# Side-chain requirements of a minibinder against an Hpt domain

A single tyrosine is the only aromatic residue in the helical site considered here, among aliphatic side chains, serines and glutamates. The target is an Hpt domain-containing protein from Hydrogenophaga, and the binder is a 74-residue helical minibinder. All structures and outcomes come from a prediction model and may not reflect real binding.

Target sequence: MQLIDHATLNELREALGDELDGIVKLYVDGLPEQSAHLVALLSASDWVALRRTAHSLKGSSISMGAEQLGALAAQIEKLAATGMGSTELDTAVARVAALALETANAYVESGWVRT

Starting binder: MSEEVEEFLELIKELAREAVESNDQELLNIVLDLIEAYREAVSTGDSSFIDRFLDRFEDNDSVRKRYREVVERR

Predicted complex (target, then binder):
């Protein structure tokens, strides 16, 4: 299964034209910081902020066609909403940095991000 | 196509340009939310979802101000 839903991006291209280029780049460029932020919030046991940050990553990822990253963010959001830590939450947050990197690379390799 | 849908798309494009020019991740998230509202309006033929989204913003908010400017250009 691909990391990126190209049909979603093609629909965005049809609607937005050239404006899509900057949108994709800004989203991709933000992924490392959002990943690091989730890790830091987990370490601080700030469940409210962790849920909020995961919710934002989920929404942006689904909109950009990054369904796997969106699903991982949704899992983090759901687990953080319990208001307590868990091994499952630790595992999900530990995975986010690698999946975000793989996702960012997929945008570049598919030509959606200018290099 | 509905004039409201076209005006909404112009709002999205203006805010997208601003988010990119300002390197503004928060505004980007707003733009992506607006894109989802746009896609639903196009899919269903019902623009009422757009109004509900815009109601989340105060009159001073840059999103609502930009939308009013686009509408008033007509």
């Amino acid at each position: 299964m691909q990391l990126i839903d190209h049909a979603t991006l093609n629909e965005l291209r049809e609607a937005l034209g050239d404006e899509l280029d900057g949108i994709v780049k800004l989203y991709v460029d933000g992924l490392p910081e959002q990943s690091a932020h989730l890790v830091a919030l987990l370490s601080a046991s700030d469940w409210v902020a962790l849920r909020r940050t995961a919710h934002s990553l989920k929404g942006s990822s689904i909109s950009m066609g990054a369904e796997q990253l969106g699903a991982l963010a949704a899992q983090i959001e759901k687990l953080a909403a319990t208001g307590m830590g868990s091994t499952e939450l630790d595992t999900a947050v530990a995975r986010v940095a690698a999946l975000a990197l793989e996702t960012a690379n997929a945008y570049v390799e598919s030509g959606w991000v200018r290099t | 196509m509905s004039e409201e849908v076209e005006e909404f798309l112009e709002l999205i494009k203006e805010l997208a340009r601003e988010a990119v020019e300002s390197n503004d991740q928060e505004l980007l998230n707003i733009v992506l939310d607006l894109i989802e509202a746009y896609r639903e309006a196009v899919s269903t033929g019902d623009s009422s979802f757009i109004d509900r989204f815009l109601d989340r913003f105060e009159d001073n908010d840059s999103v609502r101000k930009r939308y009013r400017e686009v509408v008033e250009r007509r």

Each trial mutates the working design, the best binder so far. Target residues are labelled as such, and all others belong to the binder.

## Trial 1

The mutations are N29->G and L32->Y in helix 2 and D59->G in a loop. N29 hydrogen-bonds to target S56, L32 lies against target S60, S63 and M64, and D59 has no regular partner. There is reason to expect that binding is neither stronger nor weaker, so the starting design stays.

Y32 adds target I23 and a backbone hydrogen bond to target S63, while G29 loses its bond and Q25 leaves target L26. Gains and losses may cancel.

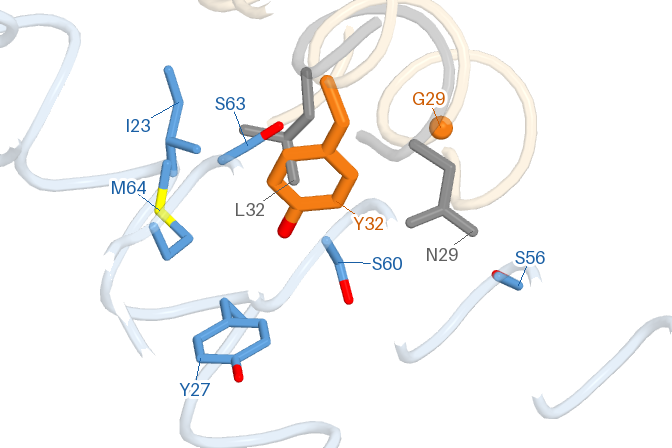
L32->Y and N29->G near target I23, S56, S60, S63 and M64, with old side chains gray, new ones orange and target residues blue. Each close-up shows one of several predicted models, with close polar atoms joined by dashes; some don't hold up in repeat predictions, and the text doesn't count them.

## Trial 2

Consider K13->F in helix 1 and V31->Y in helix 2. K13 rests on target L16 and E19, and V31 grazes target I23. Predicted affinity is sharply lowered.

The model cannot place this variant reliably. Either ring may be too bulky for its position.

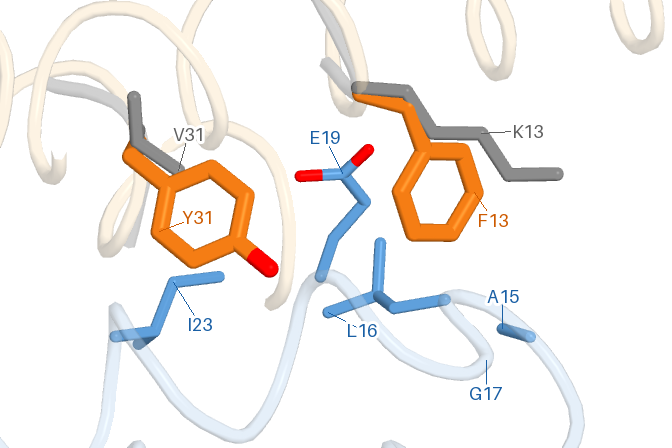
K13->F and V31->Y, overlaid on the earlier pose, near target L16, E19 and I23.

## Trial 3

E40->K in helix 2 and R68->E in helix 4 reverse charges that have no lasting target contact. Predicted affinity stays about the same, and neither is kept.

The new residues also stay clear of the target, which probably explains the indifference.

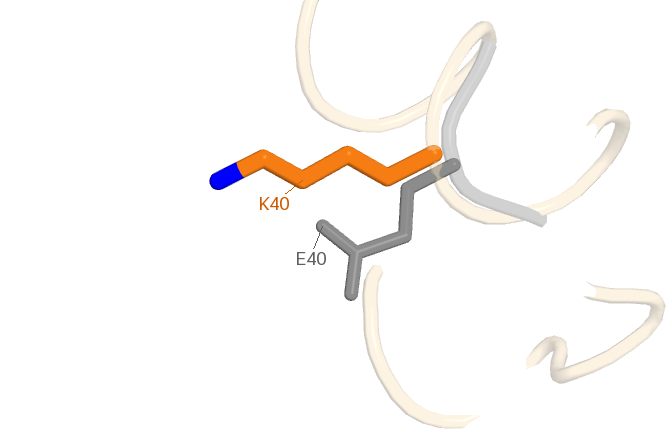
E40->K, with no target residue near enough to draw.

## Trial 4

R17->N, I35->R and R39->H alter the salt bridges from R17 to target E19 and from R39 to target E11, and the contact of I35 with target L12. Carrying them, the modelled complex appears far less stable.

No dependable arrangement emerges. Losing both bridges could be costly, as could putting a charge against a leucine.

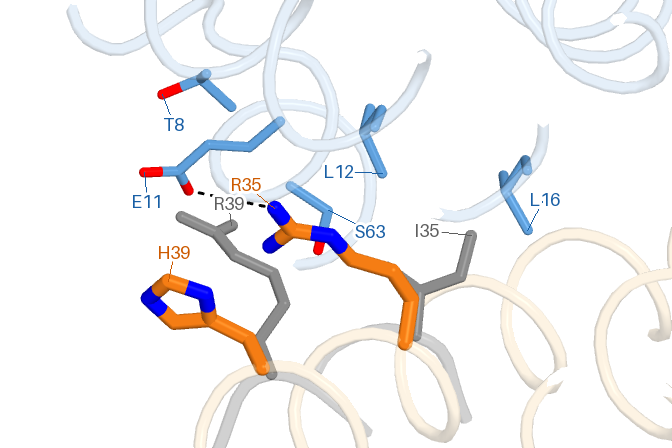
I35->R and R39->H near target T8, E11 and L12.

## Trial 5

The mutations are A19->E, N29->F and Y38->E. A19 brushes target L26, N29 bonds to target S56, and Y38 covers target A15. There is reason to expect much weaker binding.

The binding geometry becomes uncertain. Glutamates plausibly suit the two nonpolar partners poorly, although the phenylalanine may share the blame.

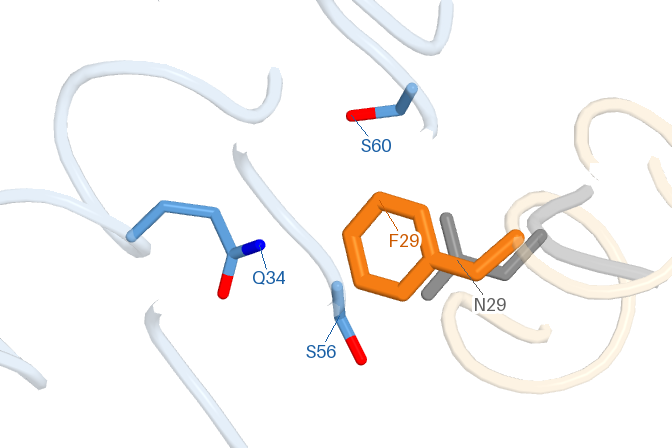
N29->F near target Q34, S56 and S60.

## Trial 6

Consider L15->V, L32->Y and D55->E. Only L32 engages the target, at its S60, S63 and M64. Predicted affinity is raised, and all three mutations enter the working design.

Y32 keeps those partners, while V15 and E55 have none. I12 gains target L16, V20 gains target L26, and R39 bonds to the backbone of target S63, though Q25 leaves target L26 and L28 leaves target Y27. A broad ring may suit the small serines, but trial 1 included it without a net gain, so it cannot take sole credit.

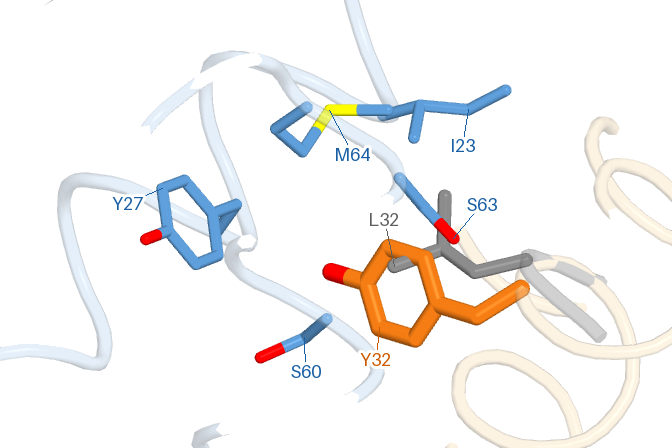
L32->Y near target I23, Y27, S60, S63 and M64.

## Trial 7

V20->A, Y32->R and R39->W affect V20 on target G22 and L26, Y32 on target S60, S63 and M64, and R39 at target S63. Predicted affinity goes down steeply.

The variant has no trustworthy placement. Reduced nonpolar cover at 20, a charge beside target M64 and bulk at 39 are all possible causes.

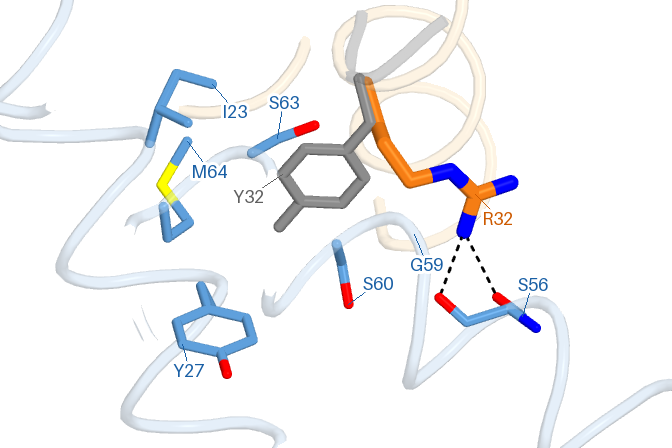
Y32->R near target Y27, S60, S63 and M64.

## Trial 8

I12->L changes a helix 1 residue touching target L16, while R68->E and V70->I lie off the interface in helix 4. Carrying these, the modelled complex appears more stable, and all three are retained.

L12 still meets target L16. V20 and L28 gain target I23, and the R39 hydrogen bond moves to target T8, while K13 leaves target E19 and V20 leaves target L26. Closer packing around target I23 may explain the gain, but no mutation is isolated.

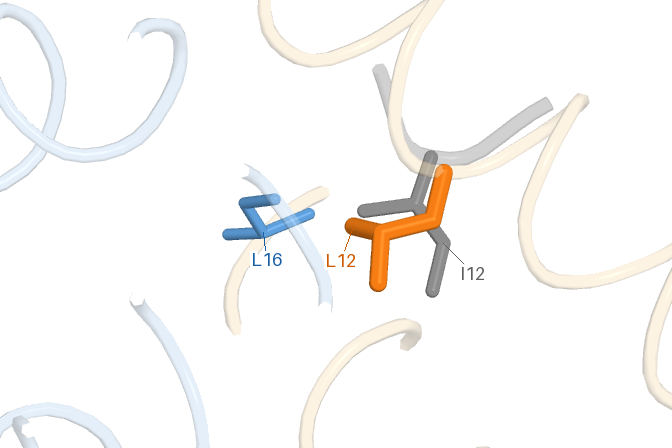
I12->L beside target L16.

## Trial 9

The mutations are L9->I, V31->L and R39->V. L9 touches target A15, V31 touches target I23, and R39 bonds to target T8. There is reason to expect far weaker binding.

I9 and L31 keep their partners, but V39 merely rests on target L12. L28 loses target I23 and Y32 loses target M64. Valine cannot replace arginine's hydrogen bond, which probably contributes alongside the disturbed packing.

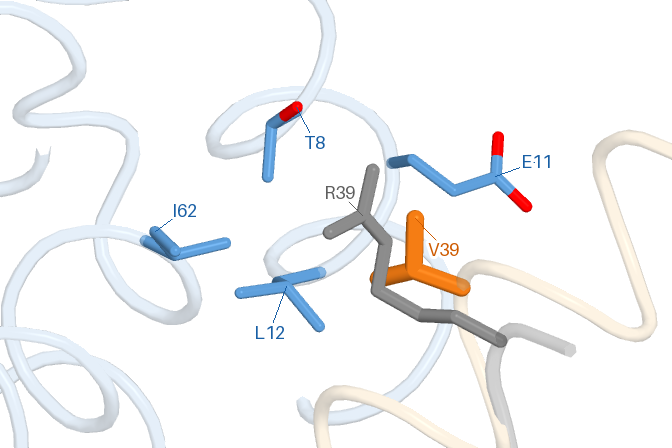
R39->V near target T8, E11, L12 and I62.

## Trial 10

Consider K13->L, E36->M and R39->P. K13 contacts target L16, while E36 and R39 hydrogen-bond to target S63 and T8, respectively. Predicted affinity is greatly lowered.

The model settles on no clear complex. Neither M36 nor P39 can reproduce the side-chain bonds, and proline may distort helix 2.

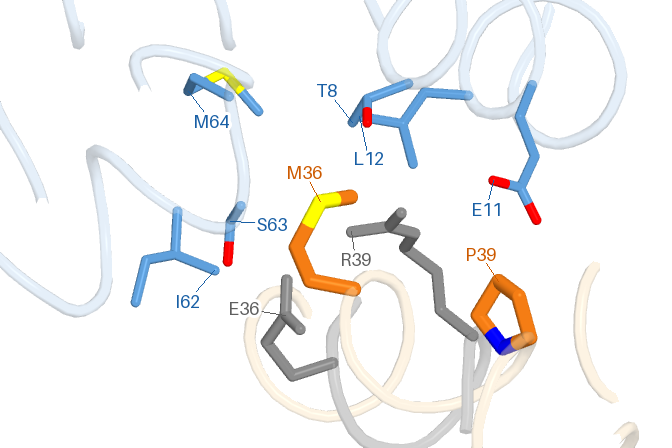
R39->P and E36->M, overlaid on the earlier pose, near target T8, E11 and S63.

## Trial 11

R17->E and V20->K replace the salt-bridge partner of target E19 and the valine against target G22 and I23. Predicted affinity drops markedly.

E17 now sits near the like charge of target E19, K20 only skims target G22 and L26, and L28 loses target I23. Repulsion and poorer packing probably act together.

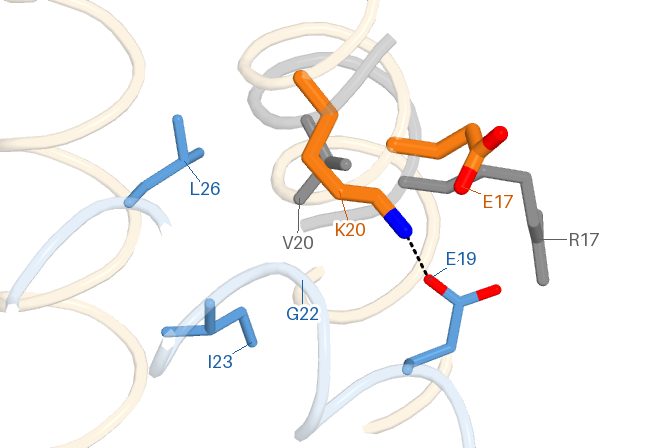
V20->K and R17->E near target E19, G22, I23 and L26.

## Trial 12

A16->I, L28->V and Y38->F alter A16 on target I23, L28 on target I23 and L26, and Y38 on target A15. With them, the modelled complex appears less stable.

F38 keeps its partner, but I16 meets target L16 and E19 instead, and V28 hardly reaches the target. Y32 gains target I23 as V20 loses it. The fit around that isoleucine seems to favor a small residue at 16 and a longer one at 28.

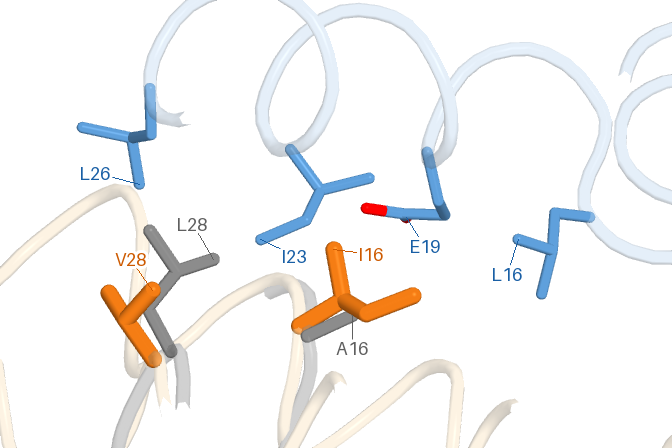
A16->I and L28->V near target L16, E19, I23 and L26.

## Trial 13

The mutations are V20->S, L28->A and Y32->K. V20 and L28 flank target I23, and Y32 spans target S60, S63 and M64. There is reason to expect much weaker binding.

S20 retains only target G22, A28 scarcely reaches target L26, and K32 keeps only target S60. The likely cost is lost nonpolar cover over target I23 and M64.

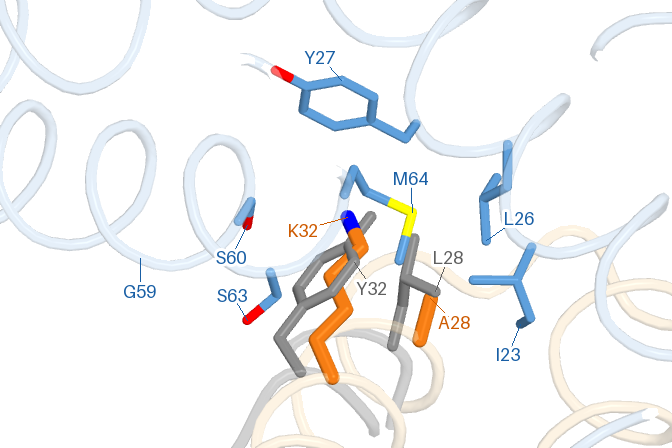
Y32->K and L28->A near target I23, L26, S60, S63 and M64.

## Trial 14

Consider A19->P and E36->H. A19 grazes target L26, and E36 hydrogen-bonds to target S63. Predicted affinity is substantially lowered.

Both new residues touch their partners only lightly, and A16, V20 and L28 all lose target I23. Proline may deform helix 1 and so disrupt that cluster, though the histidine is not cleared.

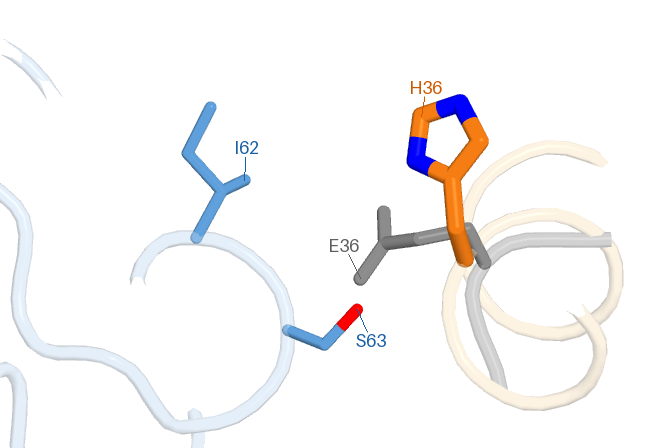
E36->H near target I62 and S63.

## Trial 15

L9->M, K13->Y and A19->L change helix 1 where it meets target A15, L16 and, faintly, L26. Predicted affinity falls a long way.

No reliable bound structure results. Crowding is plausible, and as in trial 2, an aromatic residue at 13 accompanies the loss.

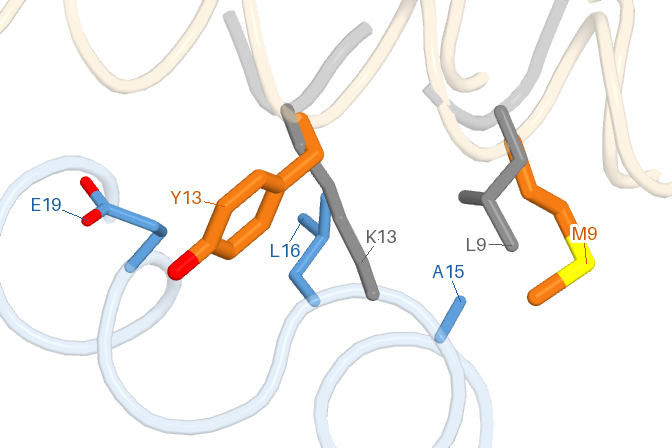
K13->Y and L9->M near target A15, L16 and E19.

## Trial 16

F57->Y in helix 3 and E58->K in the following loop replace residues without persistent target contacts. Carrying both, the modelled complex appears more stable, and they join the working design.

Neither new residue engages the target, although I35 gains target S63. The contacts do little to explain this result.

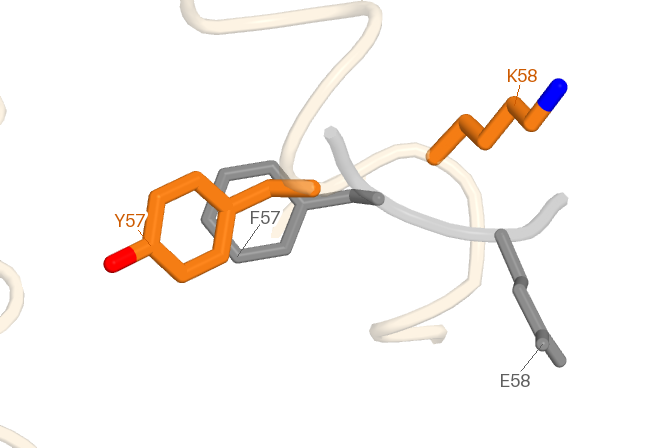
F57->Y and E58->K, with no target residue near enough to draw.

## Trial 17

The mutations are E3->Q, off the interface, and L28->A, where leucine lies against target I23 and L26. There is reason to expect weaker binding.

A28 keeps only target L26, V20 also leaves target I23, and R17 packs less against target E19. As Q3 makes no contact, the shortened side chain at 28 is the likelier cause.

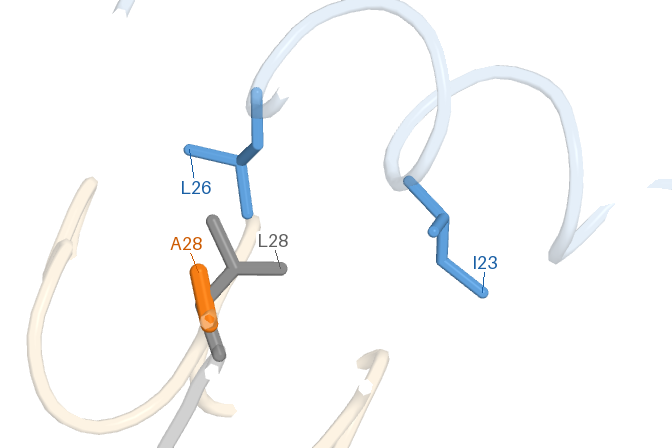
L28->A beside target I23 and L26.

## Trial 18

Consider L9->W and L28->K. L9 touches target A15, and L28 touches target I23 and L26. Predicted affinity is lowered severely.

W9 stays on target A15. K28 keeps target L26 and forms a salt bridge with target E33, but gives up target I23, while K13 leaves target L16 and V20 leaves target G22. The new bridge apparently cannot offset the lost packing, and the large indole may also displace helix 1.

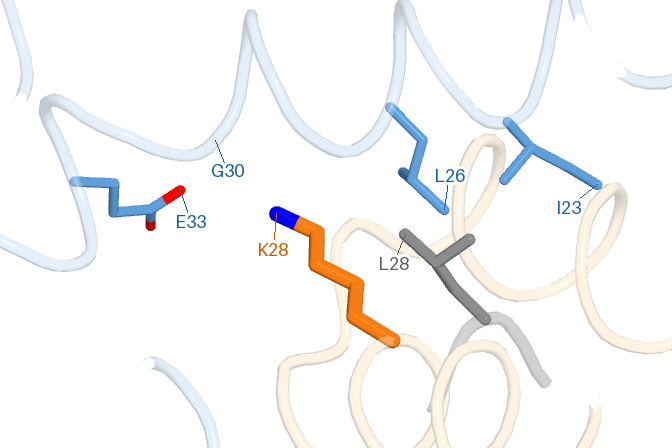
L28->K near target I23, L26, G30 and E33.

## Trial 19

E7->N, E36->A and E69->A remove three glutamates. Only E36 reaches the target, by now just brushing target S63. Predicted affinity stays about the same, and the working design is unchanged.

A36 maintains the faint contact and the others make none, suggesting that glutamate at 36 is dispensable in this design.

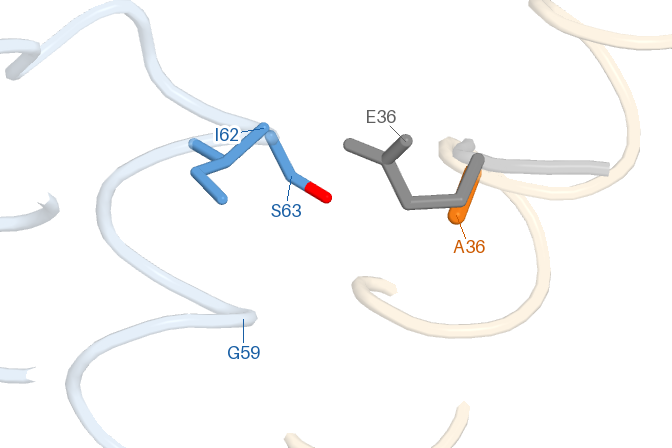
E36->A near target G59, I62 and S63.

## The final design and what the target favors

The best design is that of trial 16, carrying I12->L, L15->V, L32->Y, D55->E, F57->Y, E58->K, R68->E and V70->I. Its interface is modelled with confidence, and it is predicted to bind far more strongly than the starting binder.

Final binder: MSEEVEEFLELLKEVAREAVESNDQELLNIVYDLIEAYREAVSTGDSSFIDRFLERYKDNDSVRKRYEEIVERR

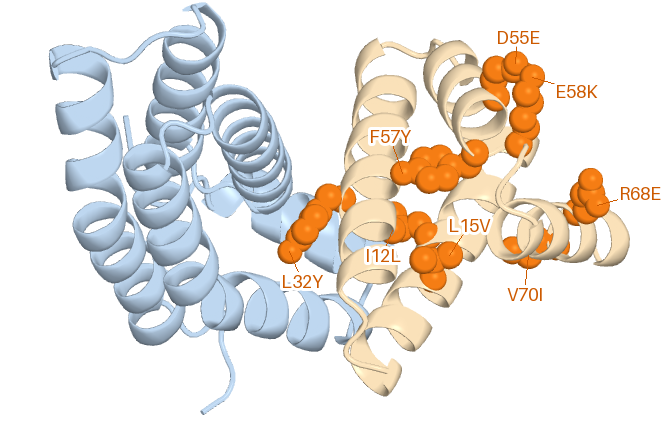
The final complex, with the target pale blue, the binder pale orange and side chains that differ from the start as orange spheres.

Since mutations always come in groups, the preferences of single positions are inferences. The predictions favor a nonpolar cluster around target I23, formed by a small A16, valines at 20 and 31, and a leucine at 28 that also reaches target L26. Beside it they favor tyrosine at 32, spanning target Y27, S60, S63 and M64. L9 and Y38 cover target A15, L12 and the long side chain of K13 cover target L16, and I35 meets target L12 and S63. Arginines are favored at 17, pairing with target E19, and at 39, pairing with target E11 and hydrogen-bonding to target T8.

The predictions disfavor shortening residue 28, placing charges at 20, 28, 32 or 35, replacing either arginine, adding aromatic bulk at 9, 13 or 31, and putting proline in the interface helices.